# A nanobody against a DUF1488 protein, edit by edit

The target was a protein of the DUF1488 family from the bacterium Dongia, and the binder was a nanobody (VHH) of 125 residues.

Target sequence: MLRFLNETPVYNFDLERLRFVGFDRDRHVVCRVTKDAILACTDANDAPASELLKIFERNRRLFEDIASIEHAAGSREEVYIERFHVEHPWFRNVQTRVAVNA

Starting nanobody: QVQLQESGGGLVQAGGSLRLSCAASGRTSSILLMGWFRQAPGKEREFVATIISSNDSTYYTDSVKGRFTISRDNAKNTVYLQMNSLKPDDTAVYYCAALALSSGSSSYDKFINYWGQGTQVTVSS

Folding the sequences together gives this model.
Amino acid sequence: MLRFLNETPVYNFDLERLRFVGFDRDRHVVCRVTKDAILACTDANDAPASELLKIFERNRRLFEDIASIEHAAGSREEVYIERFHVEHPWFRNVQTRVAVNA
Amino acid sequence: QVQLQESGGGLVQAGGSLRLSCAASGRTSSILLMGWFRQAPGKEREFVATIISSNDSTYYTDSVKGRFTISRDNAKNTVYLQMNSLKPDDTAVYYCAALALSSGSSSYDKFINYWGQGTQVTVSS
């Protein structure tokens, strides 16, 4: 099981991914969420980084739980969360939907 | 490799309560989450509730929030759905489901869904 300390995530503009960190006992696990996975919690096709961070924070518990599930499957030091994880029938209807304004 | 058996369905008057149980057997250590879906006549199967095995996080579809409670007994590998304030619109076949690690290779299909046979819940007005 991963533990999370609610640290501020970091968005990487070049890779279009959000990074946050979980802990497996005393080992760091880097969790990376694609821009597309964050946008799955909205009806928008794109959003600026400030909105992506907001969408992530409103859905933080869900992304943390998905990360824990993915970590259990591989026990890797890195975990990736993509749109298909968020759109899975287990999760698609429990997001906090966020409207992205122009 | 995982078998799911539901119980507790039946006929109840609107406003009443039912408690569904789902017993998991087989390779239960591979289960990452369990939960409930339902299918009303003429509708697609829809998500109801889930509980995450590692941390007991729970999620509910909006239409059941505040009325349904999912819980787990780890010693029995059993998940419960307490359904209170039942409405005729809750009438459906309720399916227990689990998401588990595949026993196969480390290929693309690392997860698999298991389904029970379903239990009928009928809420009369």

The site had a helical part, including target residues R61, L62, D65, I69 and A73, and a loop part, including W90, F91 and V94. In the starting complex, the nanobody's CDR2 hydrogen-bonded to target R61 and D65, while side chains from all three CDRs and the framework gathered around target W90. Numbering is sequential along each chain and follows no antibody convention.

Every structure and outcome here came from computation, and none was measured. Each trial edited the best design so far, called the incumbent, and was compared with it.

## Trial 1: L33D and G35N

In CDR1, L33, which lay against target W90 and F91, became aspartate, and G35, which grazed W90, became asparagine. The result was a large predicted loss, and both edits were discarded. The variant could not be placed reliably on the target. Burying a charge against aromatic rings was plausibly costly, as was adding bulk at position 35, but the two effects could not be separated.

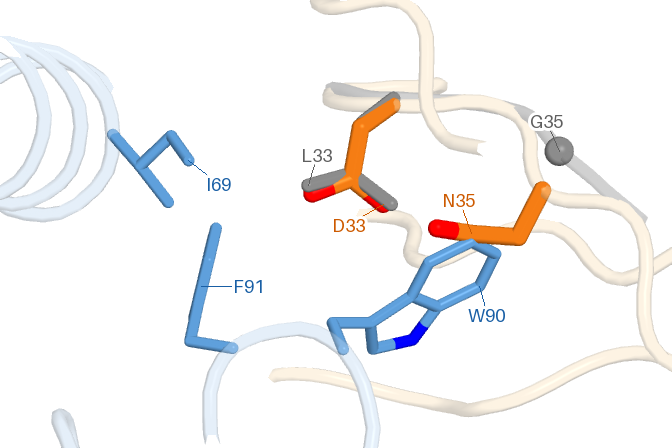
L33D and G35N are overlaid on the earlier pose, with old side chains gray, new ones orange, and target I69, W90 and F91 blue. Dashes in these pictures mark polar contacts in a single prediction; the text follows the consensus of the predictions, so the two can differ.

## Trial 2: T58W

Tryptophan replaced T58 in CDR2, whose backbone hydrogen-bonded to target R61. Computed binding went down, so threonine stayed. W58 only brushed R61 and the hydrogen bond was gone, although binder K110 gained packing against target E70. The bulky ring may have shifted the backbone while finding little surface to cover.

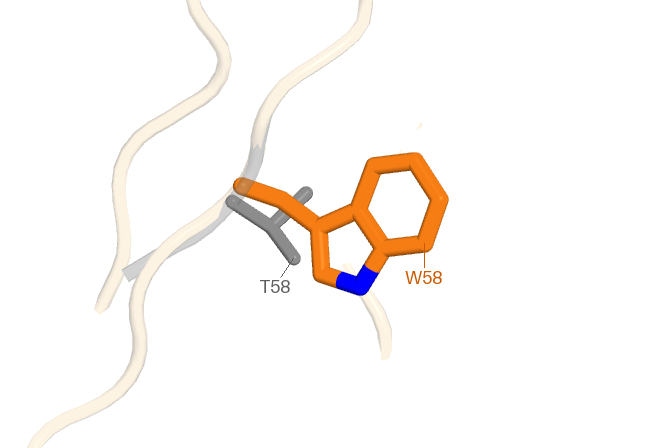
The T58W edit is shown, with no target residue near enough to be drawn.

## Trial 3: F111R and N113A

In CDR3, F111, which rested on target I69, E70 and A73, became arginine, and N113, hydrogen-bonded to target W90, became alanine. By the score the variant was far inferior, and it was dropped. No dependable complex emerged. Alanine's side chain cannot hydrogen-bond, which offered one explanation, but the new arginine might also have contributed.

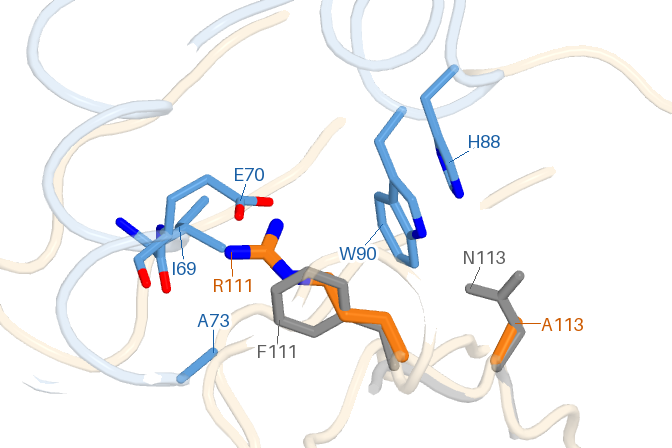
F111R and N113A are superposed on the earlier pose beside target I69, E70, A73, H88 and W90.

## Trial 4: G35E and Y59F

Binder G35, at the edge of target W90, became glutamate. Y59 in CDR2 became phenylalanine; the tyrosine had packed against target R61, L62, D65 and V94, and hydrogen-bonded to D65 and the R61 backbone. Computed binding fell steeply, leaving the incumbent in place. The variant's position was uncertain, and either the missing hydroxyl or a charge crowded against W90 could have been responsible.

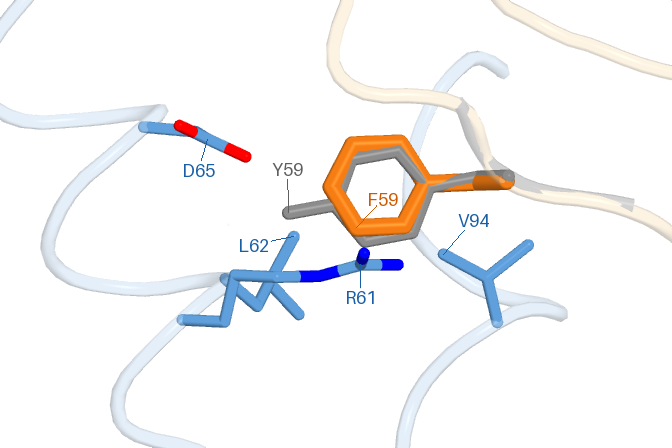
Y59F is overlaid on the earlier pose among target R61, L62, D65 and V94.

## Trial 5: G35E and S57Q

The same glutamate near target W90 was paired with glutamine in place of binder S57, a hydrogen-bond partner of target D65. This too brought a large predicted loss and was set aside. No binding geometry could be trusted. Suspicion fell on position 35, common to three unsuccessful pairs, though glutamine might also have been too long to reproduce the serine's bond.

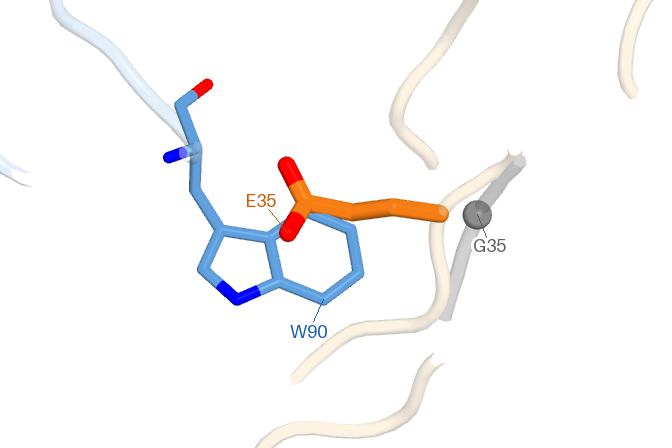
G35E is shown in the earlier pose next to target W90.

## Trial 6: L101T and N113H

Threonine replaced binder L101, which touched target A73, and histidine replaced binder N113, the partner of target W90. The pair proved far inferior by the score and was not kept. Its contacts could not be assigned with confidence. Threonine offers less nonpolar surface than leucine, and histidine positions its polar atoms differently from asparagine; either change might have mattered.

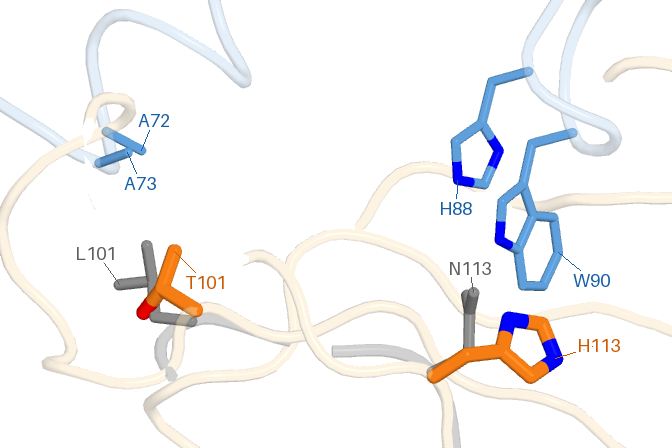
L101T and N113H are laid onto the earlier pose with target A72, A73, H88 and W90.

## Trial 7: L99I

L99 in CDR3, which leaned on target W90, was exchanged for its isomer isoleucine. Computed binding went down sharply, and leucine was retained. The variant had no well-defined placement. Isoleucine branches closer to the backbone, so the result suggested that this position required a particular shape as well as hydrophobicity.

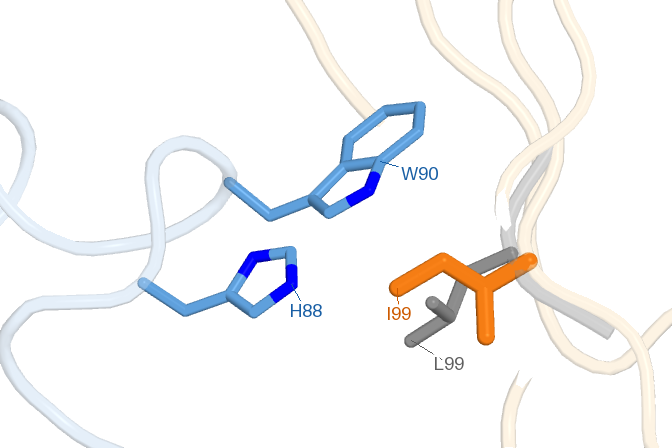
L99I is superposed on the earlier pose near target H88 and W90.

## Trial 8: N113R

Binder N113, with its hydrogen bond to target W90, was now edited alone, to arginine. A large predicted loss followed, and the incumbent stood. Although no reliable complex was available to inspect, a long, charged side chain probably could not stand in for the compact amide. A need for asparagine would also fit the earlier pairs containing alanine and histidine.

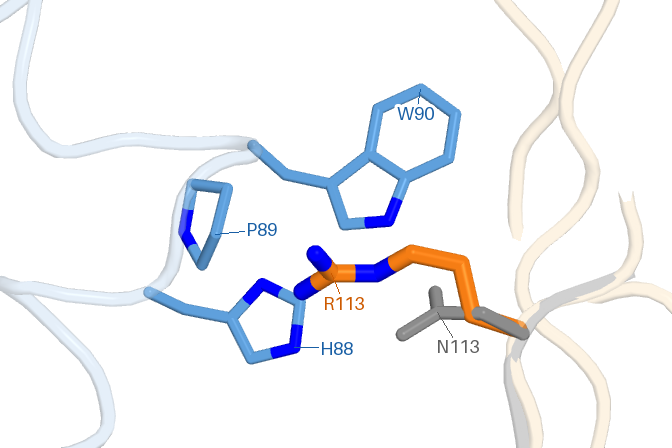
N113R is overlaid on the earlier pose beside target H88, P89 and W90.

## Trial 9: G35I and L101W

Two binder residues were enlarged: G35, just touching target W90, to isoleucine, and L101, against target A73, to tryptophan. The variant was far inferior by the score and went no further. Its orientation on the target was unresolved. Polar, charged and hydrophobic replacements for G35 had now all accompanied losses, hinting at a lack of room, though none had been tested alone.

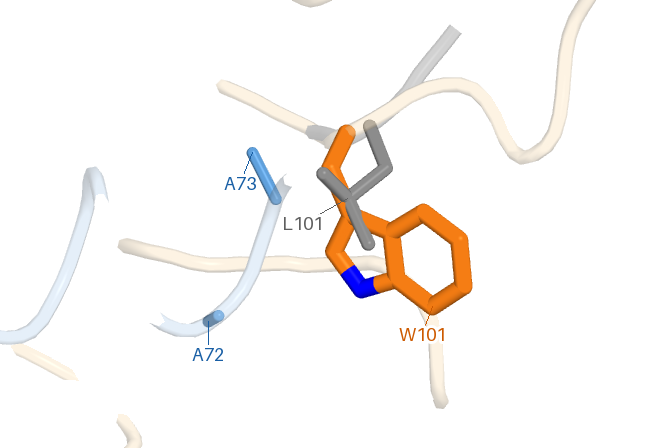
L101W is shown in the earlier pose with target A72 and A73.

## Trial 10: I52N and F111Y

I52 in CDR2, in light contact with target D65 and I69, became asparagine, while binder F111, on target I69, E70 and A73, became tyrosine. Computed binding declined, and neither edit was adopted. Y111 kept its packing only on I69 but hydrogen-bonded to E70, and N52 remained in marginal contact. Elsewhere, binder L33 gained packing on target I69, and binder Y59 lost it on target L62. The new hydrogen bond may not have repaid the loss of nonpolar contact.

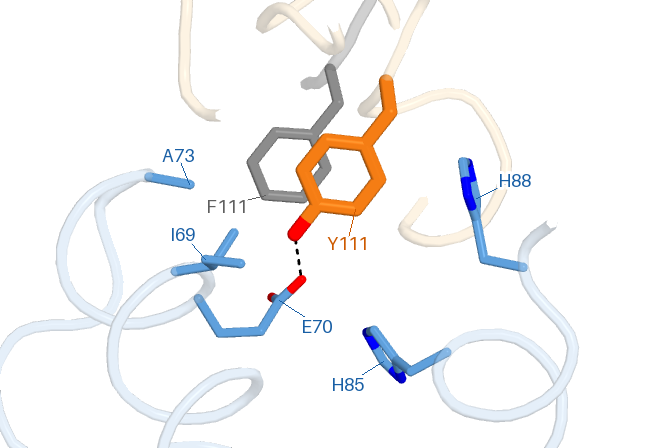
F111Y is shown among target I69, E70, A73, H85 and H88.

## Trial 11: K110R and N113L

Binder K110, which formed a salt bridge with target E70 and touched A73, became arginine. Binder N113, bonded to target W90, became leucine. The outcome was a large predicted loss, so the starting design remained the incumbent. No convincing binding mode was found. Arginine preserved the charge, whereas leucine kept roughly asparagine's size without its polarity, making position 113 the likelier, though unproven, cause.

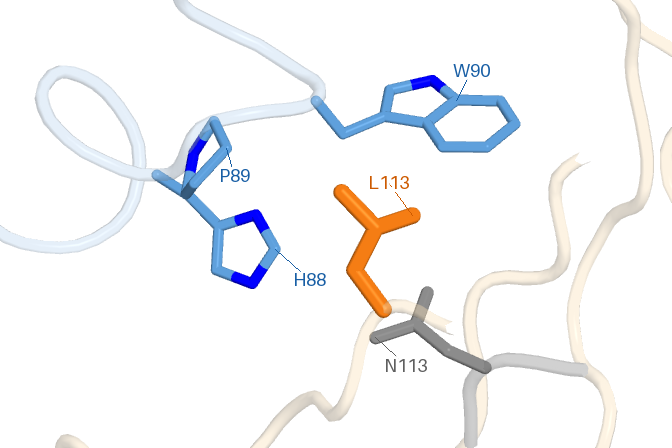
N113L is shown beside target H88, P89 and W90.

## Trial 12: T50F and L101W

Phenylalanine replaced T50 in CDR2, which lay against target W90, and tryptophan replaced binder L101, over target A73. Together they produced a predicted gain, and both entered the new incumbent. F50 packed against target F91 as well as W90, while W101 kept the contact with A73. Fuller aromatic packing was a plausible reason, but neither edit could be credited alone. Since W101 was tolerated here, G35I became the stronger suspect in trial 9.

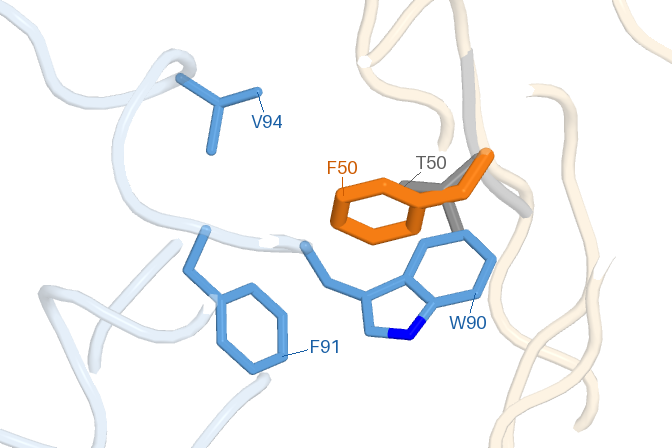
T50F is shown with target W90, F91 and V94.

## Trial 13: F111D

Aspartate replaced binder F111, removing the ring that covered target I69, E70 and A73. Computed binding went up, and D111 joined F50 and W101 in the incumbent. The aspartate merely skimmed target H88, while binder L32 gained packing on target A73. These contacts did not readily explain the gain. A smaller residue may have let the nanobody settle differently, which the larger arginine and tyrosine, tried in pairs on the starting design, might not have allowed.

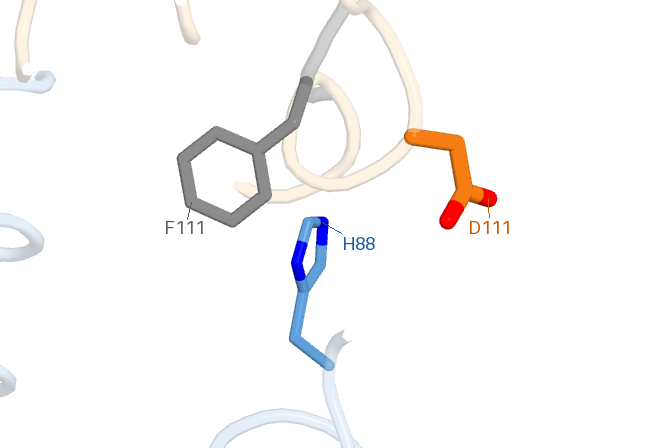
F111D is shown near target H88, with the old binder laid onto the new pose.

## Trial 14: L32I and F50H

L32 in CDR1, by now touching target I69, A72 and A73, became isoleucine, and binder F50, against target W90 and F91, became histidine. The pair was inferior by the score and was rejected. I32 packed only on I69. H50 stayed against W90 and hydrogen-bonded to it and to target D65, but lost F91.

The changes spread further. Binder L33 and Y59 lost packing on target F91 and L62, respectively, binder F37 and L99 gained it on target N93 and H88, and binder N55 switched its hydrogen bond from target D65 to S68. The added contacts apparently did not compensate for the hydrophobic packing given up.

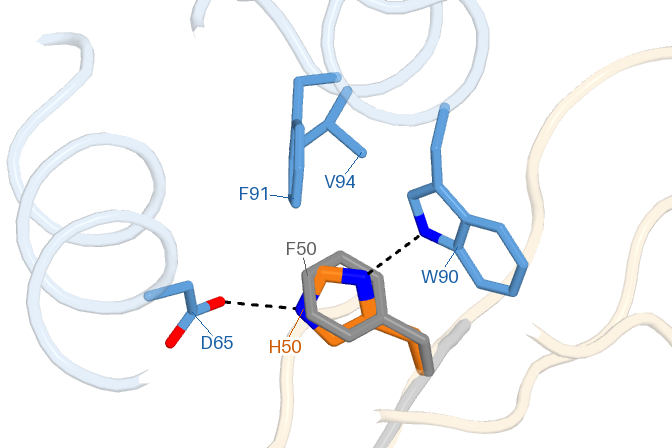
F50H is shown with target D65, W90, F91 and V94, the old binder superposed on the new pose.

## Trial 15: I52E and S57G

Binder I52, which in this incumbent packed against target D65 and I69, became glutamate, and binder S57, bonded to D65, became glycine. Computed binding dropped far below that of the incumbent, which was kept. The variant could not be positioned with confidence. Placing a carboxylate near D65 while removing one of its hydrogen-bond partners was probably unfavorable, although each edit's share was unknown.

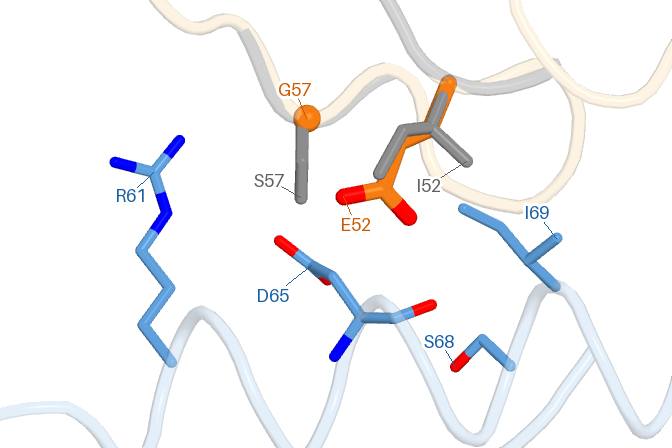
I52E and S57G are overlaid on the earlier pose with target R61, D65, S68 and I69.

## Trial 16: G35K

Binder G35, still grazing target W90, was changed on its own to lysine. The predicted loss was large, and glycine stayed. Once more, no trustworthy pose resulted. An edit at this position was thus sufficient to do the damage, and the similar outcomes with asparagine, glutamate and isoleucine suggested crowding as the common cause.

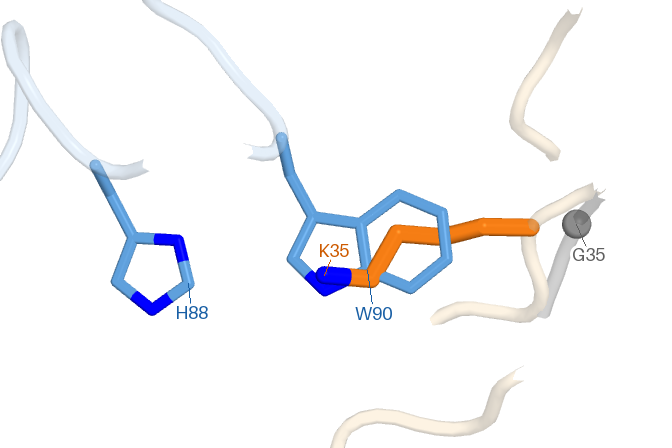
G35K is laid onto the earlier pose beside target H88 and W90.

## Trial 17: F50W

Binder F50, seated against target W90 and F91, was enlarged to tryptophan. By the score this was far inferior, so phenylalanine remained. W50 kept both contacts and also reached target V94, so the contacts alone did not account for the loss. Perhaps the larger ring fitted only with strain, whereas phenylalanine filled the space more fully than threonine and without the polarity of histidine.

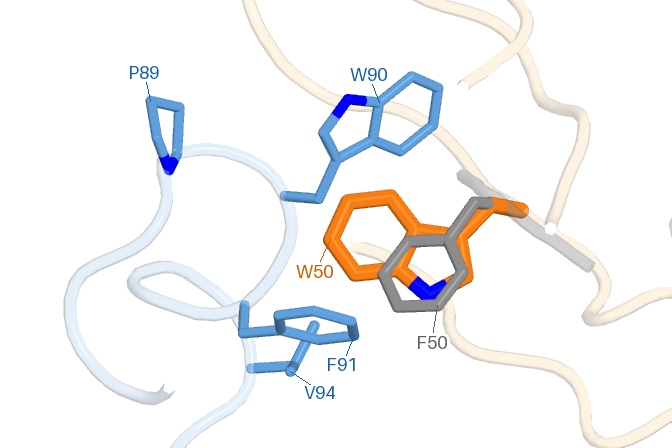
F50W is shown among target P89, W90, F91 and V94.

## Trial 18: N55D

N55 in CDR2, which hydrogen-bonded to target D65, became aspartate. Computed binding went down by a wide margin, and the edit was discarded. D55 touched target M1, but the hydrogen bond had given way to a close approach of two negative charges. Because the side chain's shape hardly changed, repulsion and the loss of a donor were the likely causes.

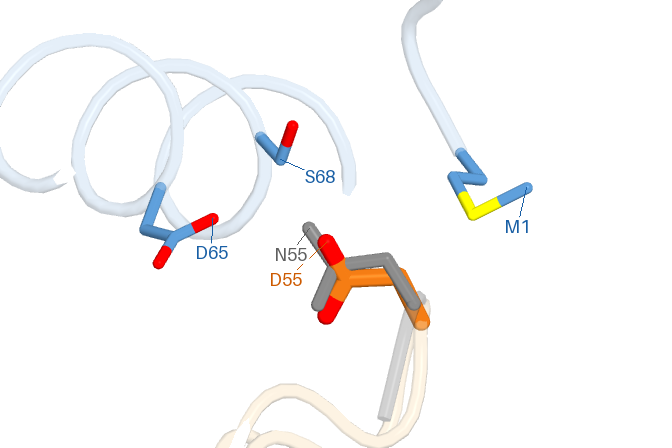
N55D is shown with target M1, D65 and S68.

## The resulting design

The best design overall was the incumbent from trial 13, carrying T50F, L101W and F111D. It was far superior to the start by the score, and its interface was predicted with moderate confidence.

Final nanobody: QVQLQESGGGLVQAGGSLRLSCAASGRTSSILLMGWFRQAPGKEREFVAFIISSNDSTYYTDSVKGRFTISRDNAKNTVYLQMNSLKPDDTAVYYCAALAWSSGSSSYDKDINYWGQGTQVTVSS

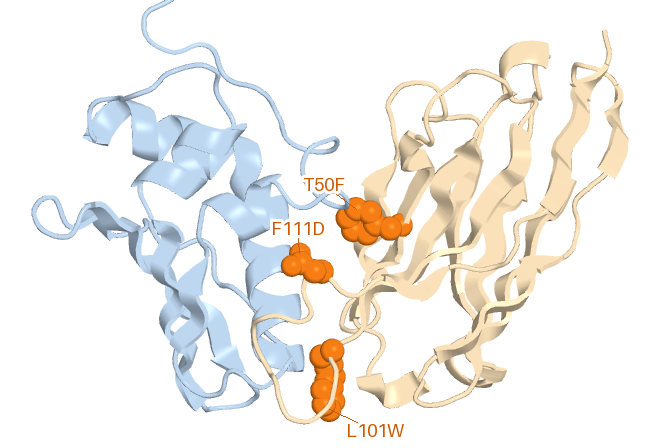
The whole final complex is shown with the target pale blue, the binder pale orange, and the side chains changed by T50F, L101W and F111D as orange spheres.

## What the target wants from a binder

The predictions favored a closely fitted hydrophobic surround for target W90, built from binder L33, F37, F50, A97 and L99, with L33 and F50 also covering target F91 and binder F47 meeting target V94. Shape mattered here: on the binder, phenylalanine was preferred to tryptophan at 50, and leucine to isoleucine at 99. Every variant that replaced binder G35 or the hydrogen-bonding N113 suffered a large predicted loss.

On the helical part, the favored design offered target D65 neutral hydrogen-bond donors from binder N55, S57 and Y59, and kept the backbone bond from binder T58 to target R61. Hydrophobic binder residues L32, I52 and W101 covered the patch formed by target I69, A72 and A73. With F50 and W101 present, binder position 111 did better as a small aspartate with little contact than as phenylalanine.

The predictions argued against acidic side chains beside target D65, added bulk at binder position 35, and trading hydrophobic packing for extra hydrogen bonds.